Minibinder variants against a PA28 C-terminal domain protein

The target is a proteasome activator PA28 C-terminal domain-containing protein from Bilateria, and the binder is a helical minibinder of 72 residues.

Target sequence: MFTRVDSSEVSSNSSIDGTRVYALPNGTVPCNKPLCDLIHIVKPYIRELIEDSNLLKMWISFMIPKIEDGNNFGVSIQEDTLAEVQSVESEAAAFFDQISRYFISRAKIVSKVAKYPHIDDYRRAVQELDEKEYISLWLVMCEIRNRYCSLHDIVIKNLEKIKKPRSSNAESLY

Starting binder sequence: SSPAEDIDAQAEMQRAFRRWLLRVIAGADPDSEEVQRDNRRVLRALVRAQDAPGDDPGNEPVRSVRELAAEL

A model of the two together, with the target as the first chain:
Amino acid sequence: MFTRVDSSEVSSNSSIDGTRVYALPNGTVPCNKPLCDLIHIVKPYIRELIEDSNLLKMWISFMIPKIEDGNNFGVSIQEDTLAEVQSVESEAAAFFDQISRYFISRAKIVSKVAKYPHIDDYRRAVQELDEKEYISLWLVMCEIRNRYCSLHDIVIKNLEKIKKPRSSNAESLY
Amino acid sequence: SSPAEDIDAQAEMQRAFRRWLLRVIAGADPDSEEVQRDNRRVLRALVRAQDAPGDDPGNEPVRSVRELAAEL
Repeated sequence: MFTRVDSSEVSSNSSIDGTRVYALPNGTVPCNKPLCDLIHIVKPYIRELIEDSNLLKMWISFMIPKIEDGNNFGVSIQEDTLAEVQSVESEAAAFFDQISRYFISRAKIVSKVAKYPHIDDYRRAVQELDEKEYISLWLVMCEIRNRYCSLHDIVIKNLEKIKKPRSSNAESLY
Repeated sequence: SSPAEDIDAQAEMQRAFRRWLLRVIAGADPDSEEVQRDNRRVLRALVRAQDAPGDDPGNEPVRSVRELAAEL
């Protein structure tokens, strides 16, 4: 698949002996377009999860009482919930790092293909990296769904204590 | 399901979650019909999104990864 724009096709453009420089019609080696298109689709969903997590974090933080009164059960639930949401936000942000690492890793292997066009394993390594990235992007979509399930469950289970951390379990008698 | 259907289910789920969350944060009565309706929509969307793995390679695909990448 990636052999159609193989940098080895232009190996004669080097201006310096001992260093092979490949030139393409547009001056760059293209990325994998279908994967880049899928990355473009996935990134907004990652961003939305980060935004939703951050919004929930801000809300819980505002609901934590400023004044200590010794009734800490509800406040500890708020703080535990905040930490859970922070973990979701951090995980979501790390999905961007995964995408960046793909491009860096691909650039390294493509550079090897350009320098050593006679070693087929470098070409195969590009293909294997792209196949792995395709799977990884769909796994990210699955992980986003799982995190939304977790966030929803977190809010539903803790809604009363997030809103009213100082109420005792017995206060509802009246 | 197809990749496009999976993406549509994802978009619906995230949109429903945002709408529901904003009502909850705004202090809407959790027992109100508006919040309950939004909550039911989120729950349905979450179920649909979890049940729509189709050709999604995040589920162990029937076809090899190499075959799928060749279509890209």

The site is a helical surface spanning target residues I41 to W59 and Y134 to K163. It mixes aromatic and aliphatic side chains with charged ones, including E48, E51, D52 and R145. All structures and binding effects here are computed estimates, untested by experiment. Each variant is compared with the parent sequence, the best design up to that point.

1. F17->N renders the binder far less sticky toward the target in the prediction. Binder F17, on helix 1, lies against target D52, Y148, L151 and H152. With asparagine, the binder cannot be placed reliably, so there are no new contacts to read. A small polar amide probably cannot replace the broad nonpolar surface of the ring. The edit is dropped.

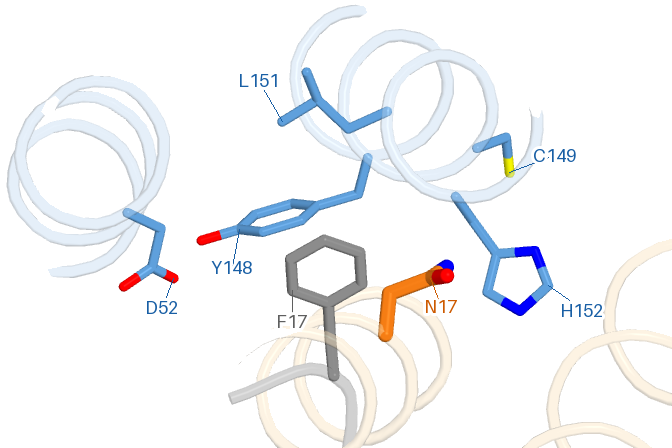
F17->N near target D52, Y148, L151 and H152, with the old side chain gray, the new one orange and target residues blue. These views use one predicted model apiece and draw its polar contacts as dashes; the text follows the consensus of the predictions, so the two can differ.

2. Q10->R with F17->Y in the binder is expected to leave affinity about intact. Binder Y17 keeps the ring's contacts and adds a hydrogen bond to the backbone of target L151. Binder R10 bonds to the backbone of target M141 but leaves R145. Other hydrogen bonds form and break, so gains and losses may cancel. The parent sequence stays.

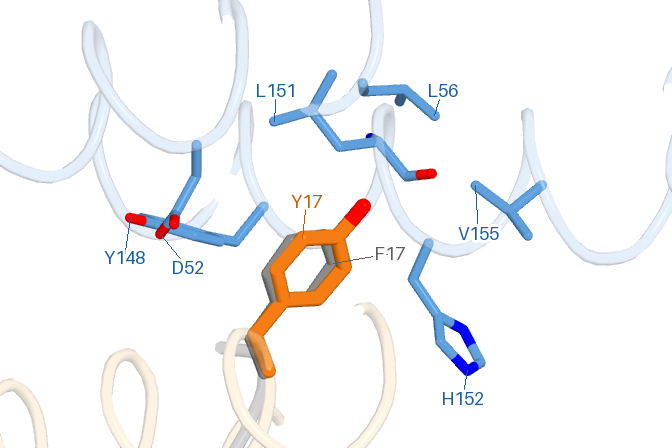
F17->Y among target D52, Y148, L151 and H152.

3. The binder is altered by F17->W and L21->K. Its predicted grip is greatly loosened. Binder F17 normally sits by target Y148 and H152, and binder L21 against target L55 and L56, but this variant has no dependable pose. Tryptophan may be too bulky, or lysine may bring charge against the leucines; the effects cannot be separated. Neither edit is kept.

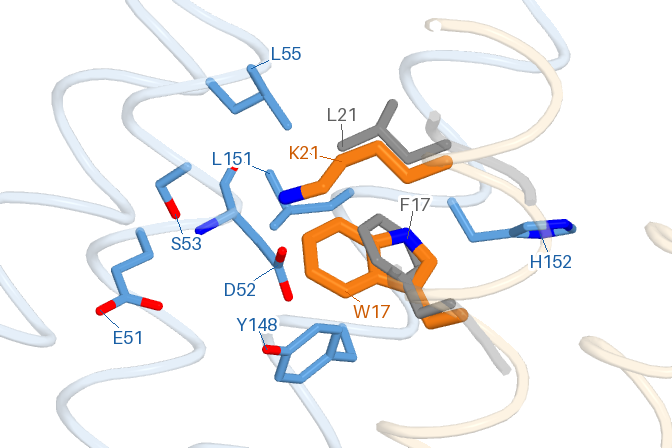
F17->W and L21->K laid onto the parent's pose, near target D52, L55, Y148 and H152.

4. W20->N with I25->F makes the modelled binder much less sticky. In the parent sequence, W20 covers target H152, V155 and I156, while binder I25 meets target L55 and W59. No trustworthy placement emerges for the variant. Lost nonpolar cover at position 20 is a plausible cause, as is crowding at 25. Both edits are dropped.

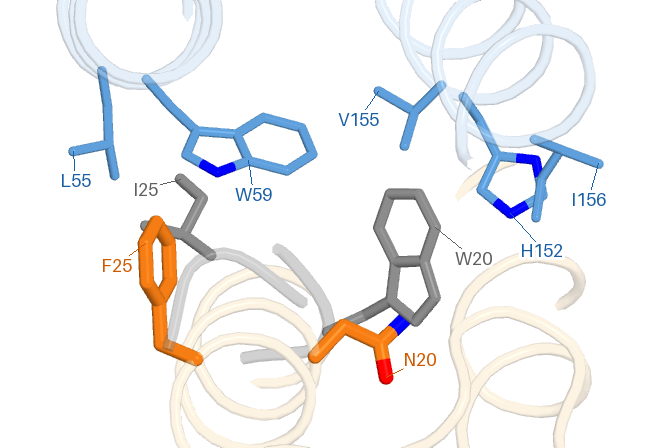
W20->N and I25->F laid onto the parent's pose, near target L55, W59, H152, V155 and I156.

5. A70->I with L72->A is expected to leave affinity roughly unchanged. Binder position 70 has no lasting target contact with either side chain. Shortening binder L72 removes its contact with target L35, and the pose shifts, apparently at little cost. The parent sequence stands.

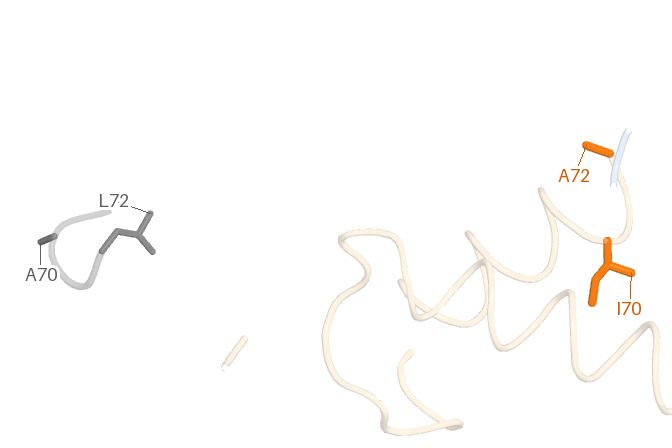
A70->I and L72->A, with the old binder laid onto the new pose and no target residue near enough to draw.

6. The binder is altered by N39->R. Its computed grip stays about as it was. Arginine preserves the hydrogen bond to target H152 and also rests against H152 and I156. However, binder V42 and L46 lose target H152, and binder Q50 loses target C149, which may offset the longer reach. The edit is not kept.

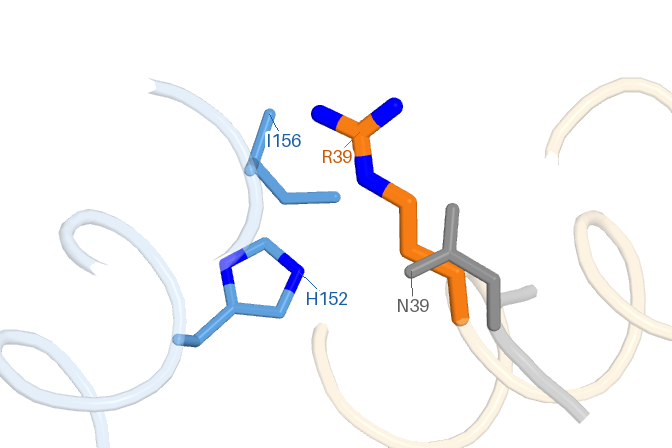
N39->R beside target H152 and I156.

7. Q14->F renders the binder far less sticky in the model. Binder Q14 hydrogen-bonds to target E48, Y148 and the backbone of Y45. Phenylalanine touches target Y45, I144 and Y148 but cannot make those bonds. Leaving these polar groups unpartnered probably outweighs a new salt bridge from binder R18 to target E48. Glutamine stays.

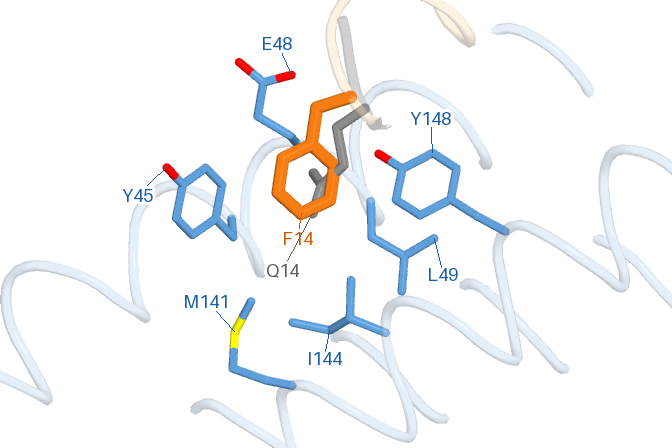
Q14->F among target Y45, E48, I144 and Y148.

8. Q50->R with P53->F is expected to raise affinity for the target. Binder P53 has no stable contact, whereas F53 lies against target W138, M141 and C142, a nonpolar patch suited to a ring. Binder position 50 trades target C149 for R145, gaining a hydrogen bond through its own backbone. Covering the patch plausibly helps, though neither edit is tested alone. Both enter the parent sequence.

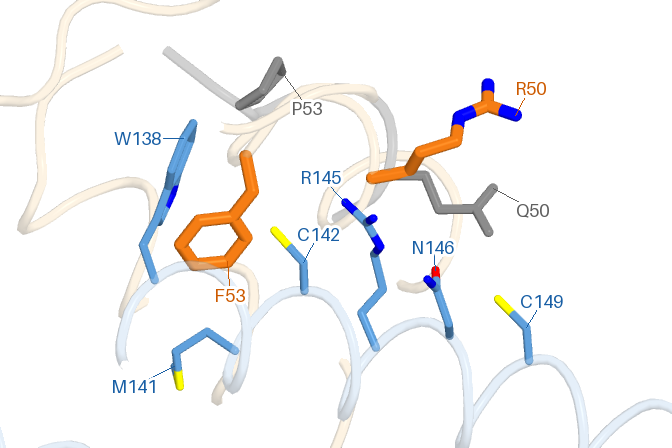
Q50->R and P53->F near target W138, M141, C142, R145 and C149.

9. The binder is altered by A49->E. Its predicted grip is loosened. Binder A49 rests against target R145, yet glutamate, despite its complementary charge, finds no steady partner. The pose shifts, binder R50 loses target R145, and binder R48 comes close to that like charge. The spot seems better suited to a small side chain, and alanine stays.

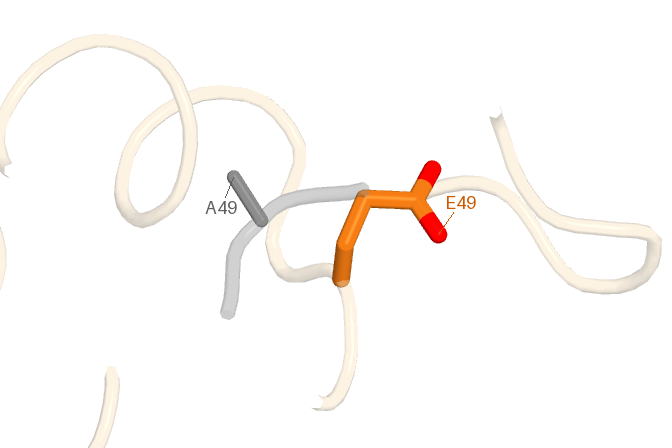
A49->E, with the old binder laid onto the new pose and no target residue near enough to draw.

10. Q14->N leaves the modelled binder about as sticky as before. Though shorter, asparagine retains the hydrogen bonds to target E48, Y148 and the Y45 backbone. Set beside the phenylalanine variant, this suggests that the amide matters more than its exact reach. The parent sequence is unchanged.

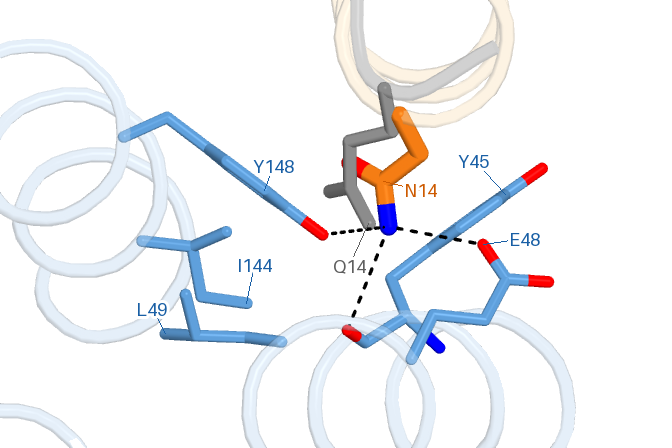
Q14->N among target Y45, E48 and Y148.

11. D6->K in the binder is expected to raise affinity. In the current parent sequence, D6 makes no persistent contact. Lysine lies against target W138, as binder P3 and I7 now do, although I7 leaves target Y45. Binder P57 also reaches target C142. Lysine's long hydrocarbon stem and positive charge may both suit the tryptophan ring. The edit is carried forward.

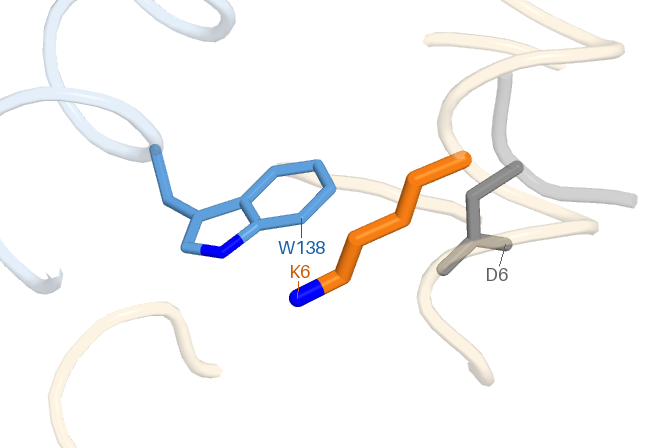
D6->K beside target W138.

12. The binder is altered by E60->Q. Its predicted grip is essentially unchanged. Neither side chain at this helix 3 position steadily touches the target, which probably explains why removing the charge matters little. The edit is left out.

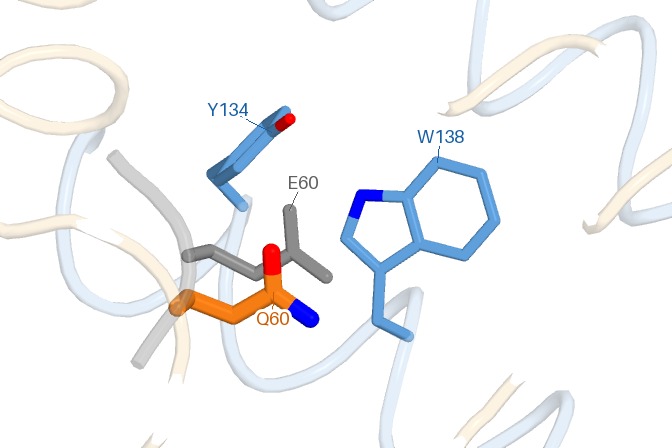
E60->Q with target Y134 and W138.

13. Q10->I with W20->F makes the binder scarcely more or less sticky in the prediction. Binder I10 keeps target Y45 and M141 and adds R145. Binder F20 still covers target H152 and V155 but misses I156. A smaller aromatic ring seems tolerable, although the edits could be compensating for each other. Neither is kept.

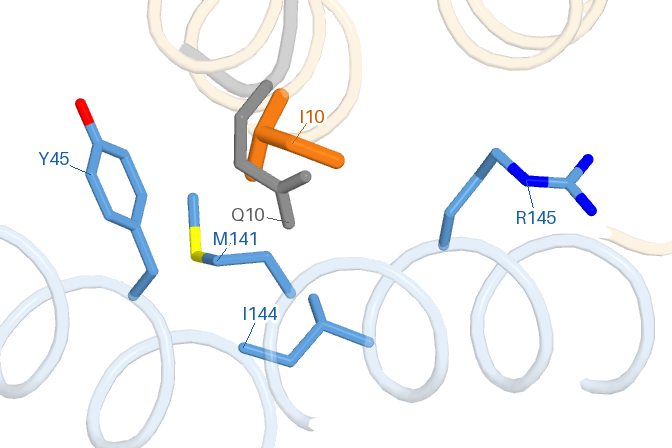
Q10->I near target Y45, M141, I144 and R145.

14. Q10->Y is expected to leave affinity about where it is. Tyrosine retains target Y45 and M141, adds I144 and R145, and hydrogen-bonds to the M141 backbone. Meanwhile the pose shifts, taking binder P3 and I7 off target W138 and binder A11 off target Y45. These losses may cancel the local gain. The parent sequence stays.

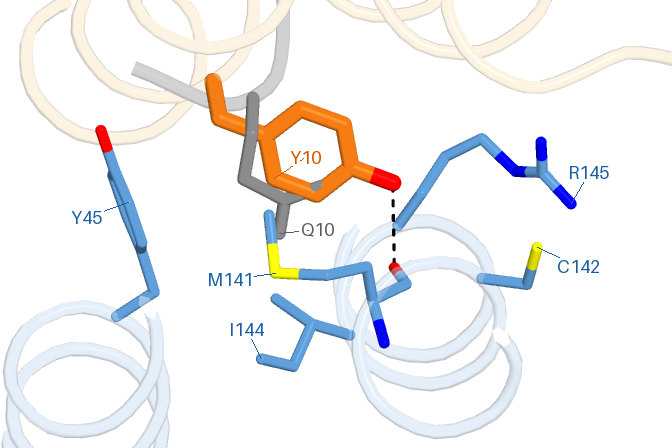
Q10->Y among target Y45, M141, I144 and R145.

15. The binder is altered by R50->I. Its computed grip is tightened. Binder R50 by now only grazes target R145, whereas isoleucine settles against it. In the shifted pose, the backbones of binder A49 and G54 hydrogen-bond to target R145, and binder D56 bonds to target N146, while binder P57 leaves target C142. Removing a positive charge beside the target's arginine may let this segment seat better. The edit is carried forward.

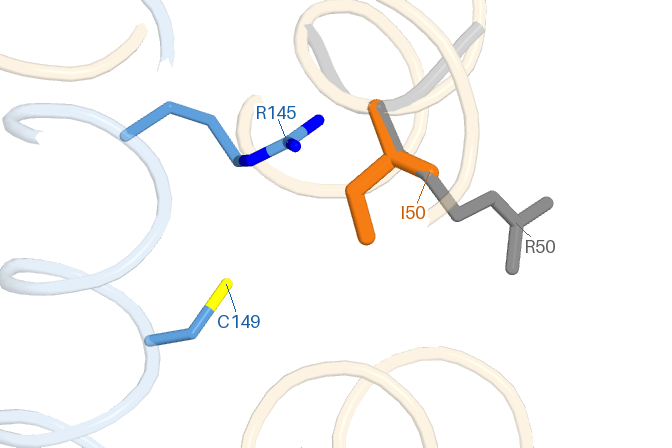
R50->I beside target R145 and C149.

16. P3->L leaves the binder's predicted stickiness about the same. Proline and leucine both touch target W138, and the larger side chain finds no additional partner, so either seems adequate here. Proline stays.

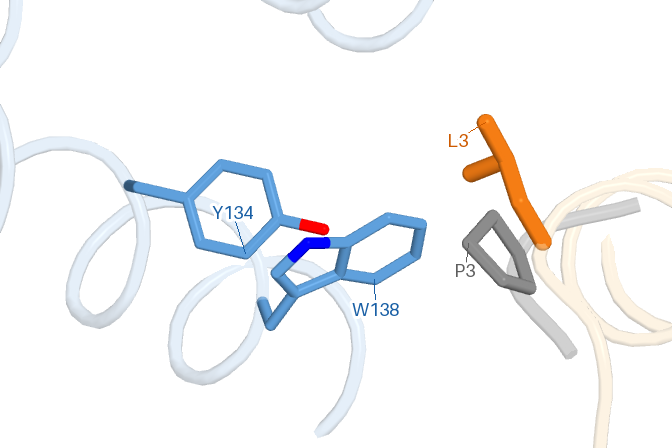
P3->L near target Y134 and W138.

The best design overall is variant 15, which differs from the start by D6->K, Q50->I and P53->F and is predicted to bind far better.

Final binder sequence: SSPAEKIDAQAEMQRAFRRWLLRVIAGADPDSEEVQRDNRRVLRALVRAIDAFGDDPGNEPVRSVRELAAEL

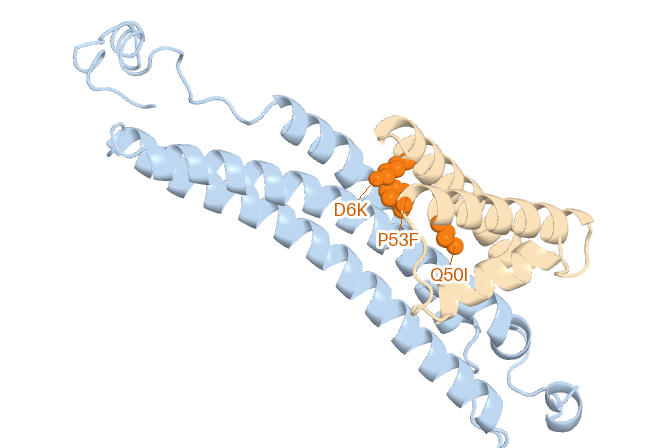
The final complex, with the target pale blue, the binder pale orange and side chains that differ from the start as orange spheres.

The predictions favor a binder whose helix 1 presents a largely nonpolar face with well-placed polar groups. Position 17 suits phenylalanine or tyrosine against target Y148, L151 and H152. Position 14 suits glutamine or asparagine, bonding to target Y45, E48 and Y148. Binder R18 pairs with target E51 and D52, while an aromatic residue at 20 and aliphatic ones at 21 and 25 cover nonpolar surface, though none of these positions is tested alone.

Around target W138, the predictions favor lysine at binder position 6 and, on the evidence of a paired edit, phenylalanine at 53. Beside target R145, they favor uncharged side chains, alanine at 49 and isoleucine at 50, with the binder's backbone supplying hydrogen bonds. They disfavor asparagine at 17, phenylalanine at 14 and glutamate at 49, as well as the binder combinations W17 with K21 and N20 with F25. The edits tried at binder positions 3, 10, 39, 60, 70 and 72 bring little predicted change, even when they add contacts.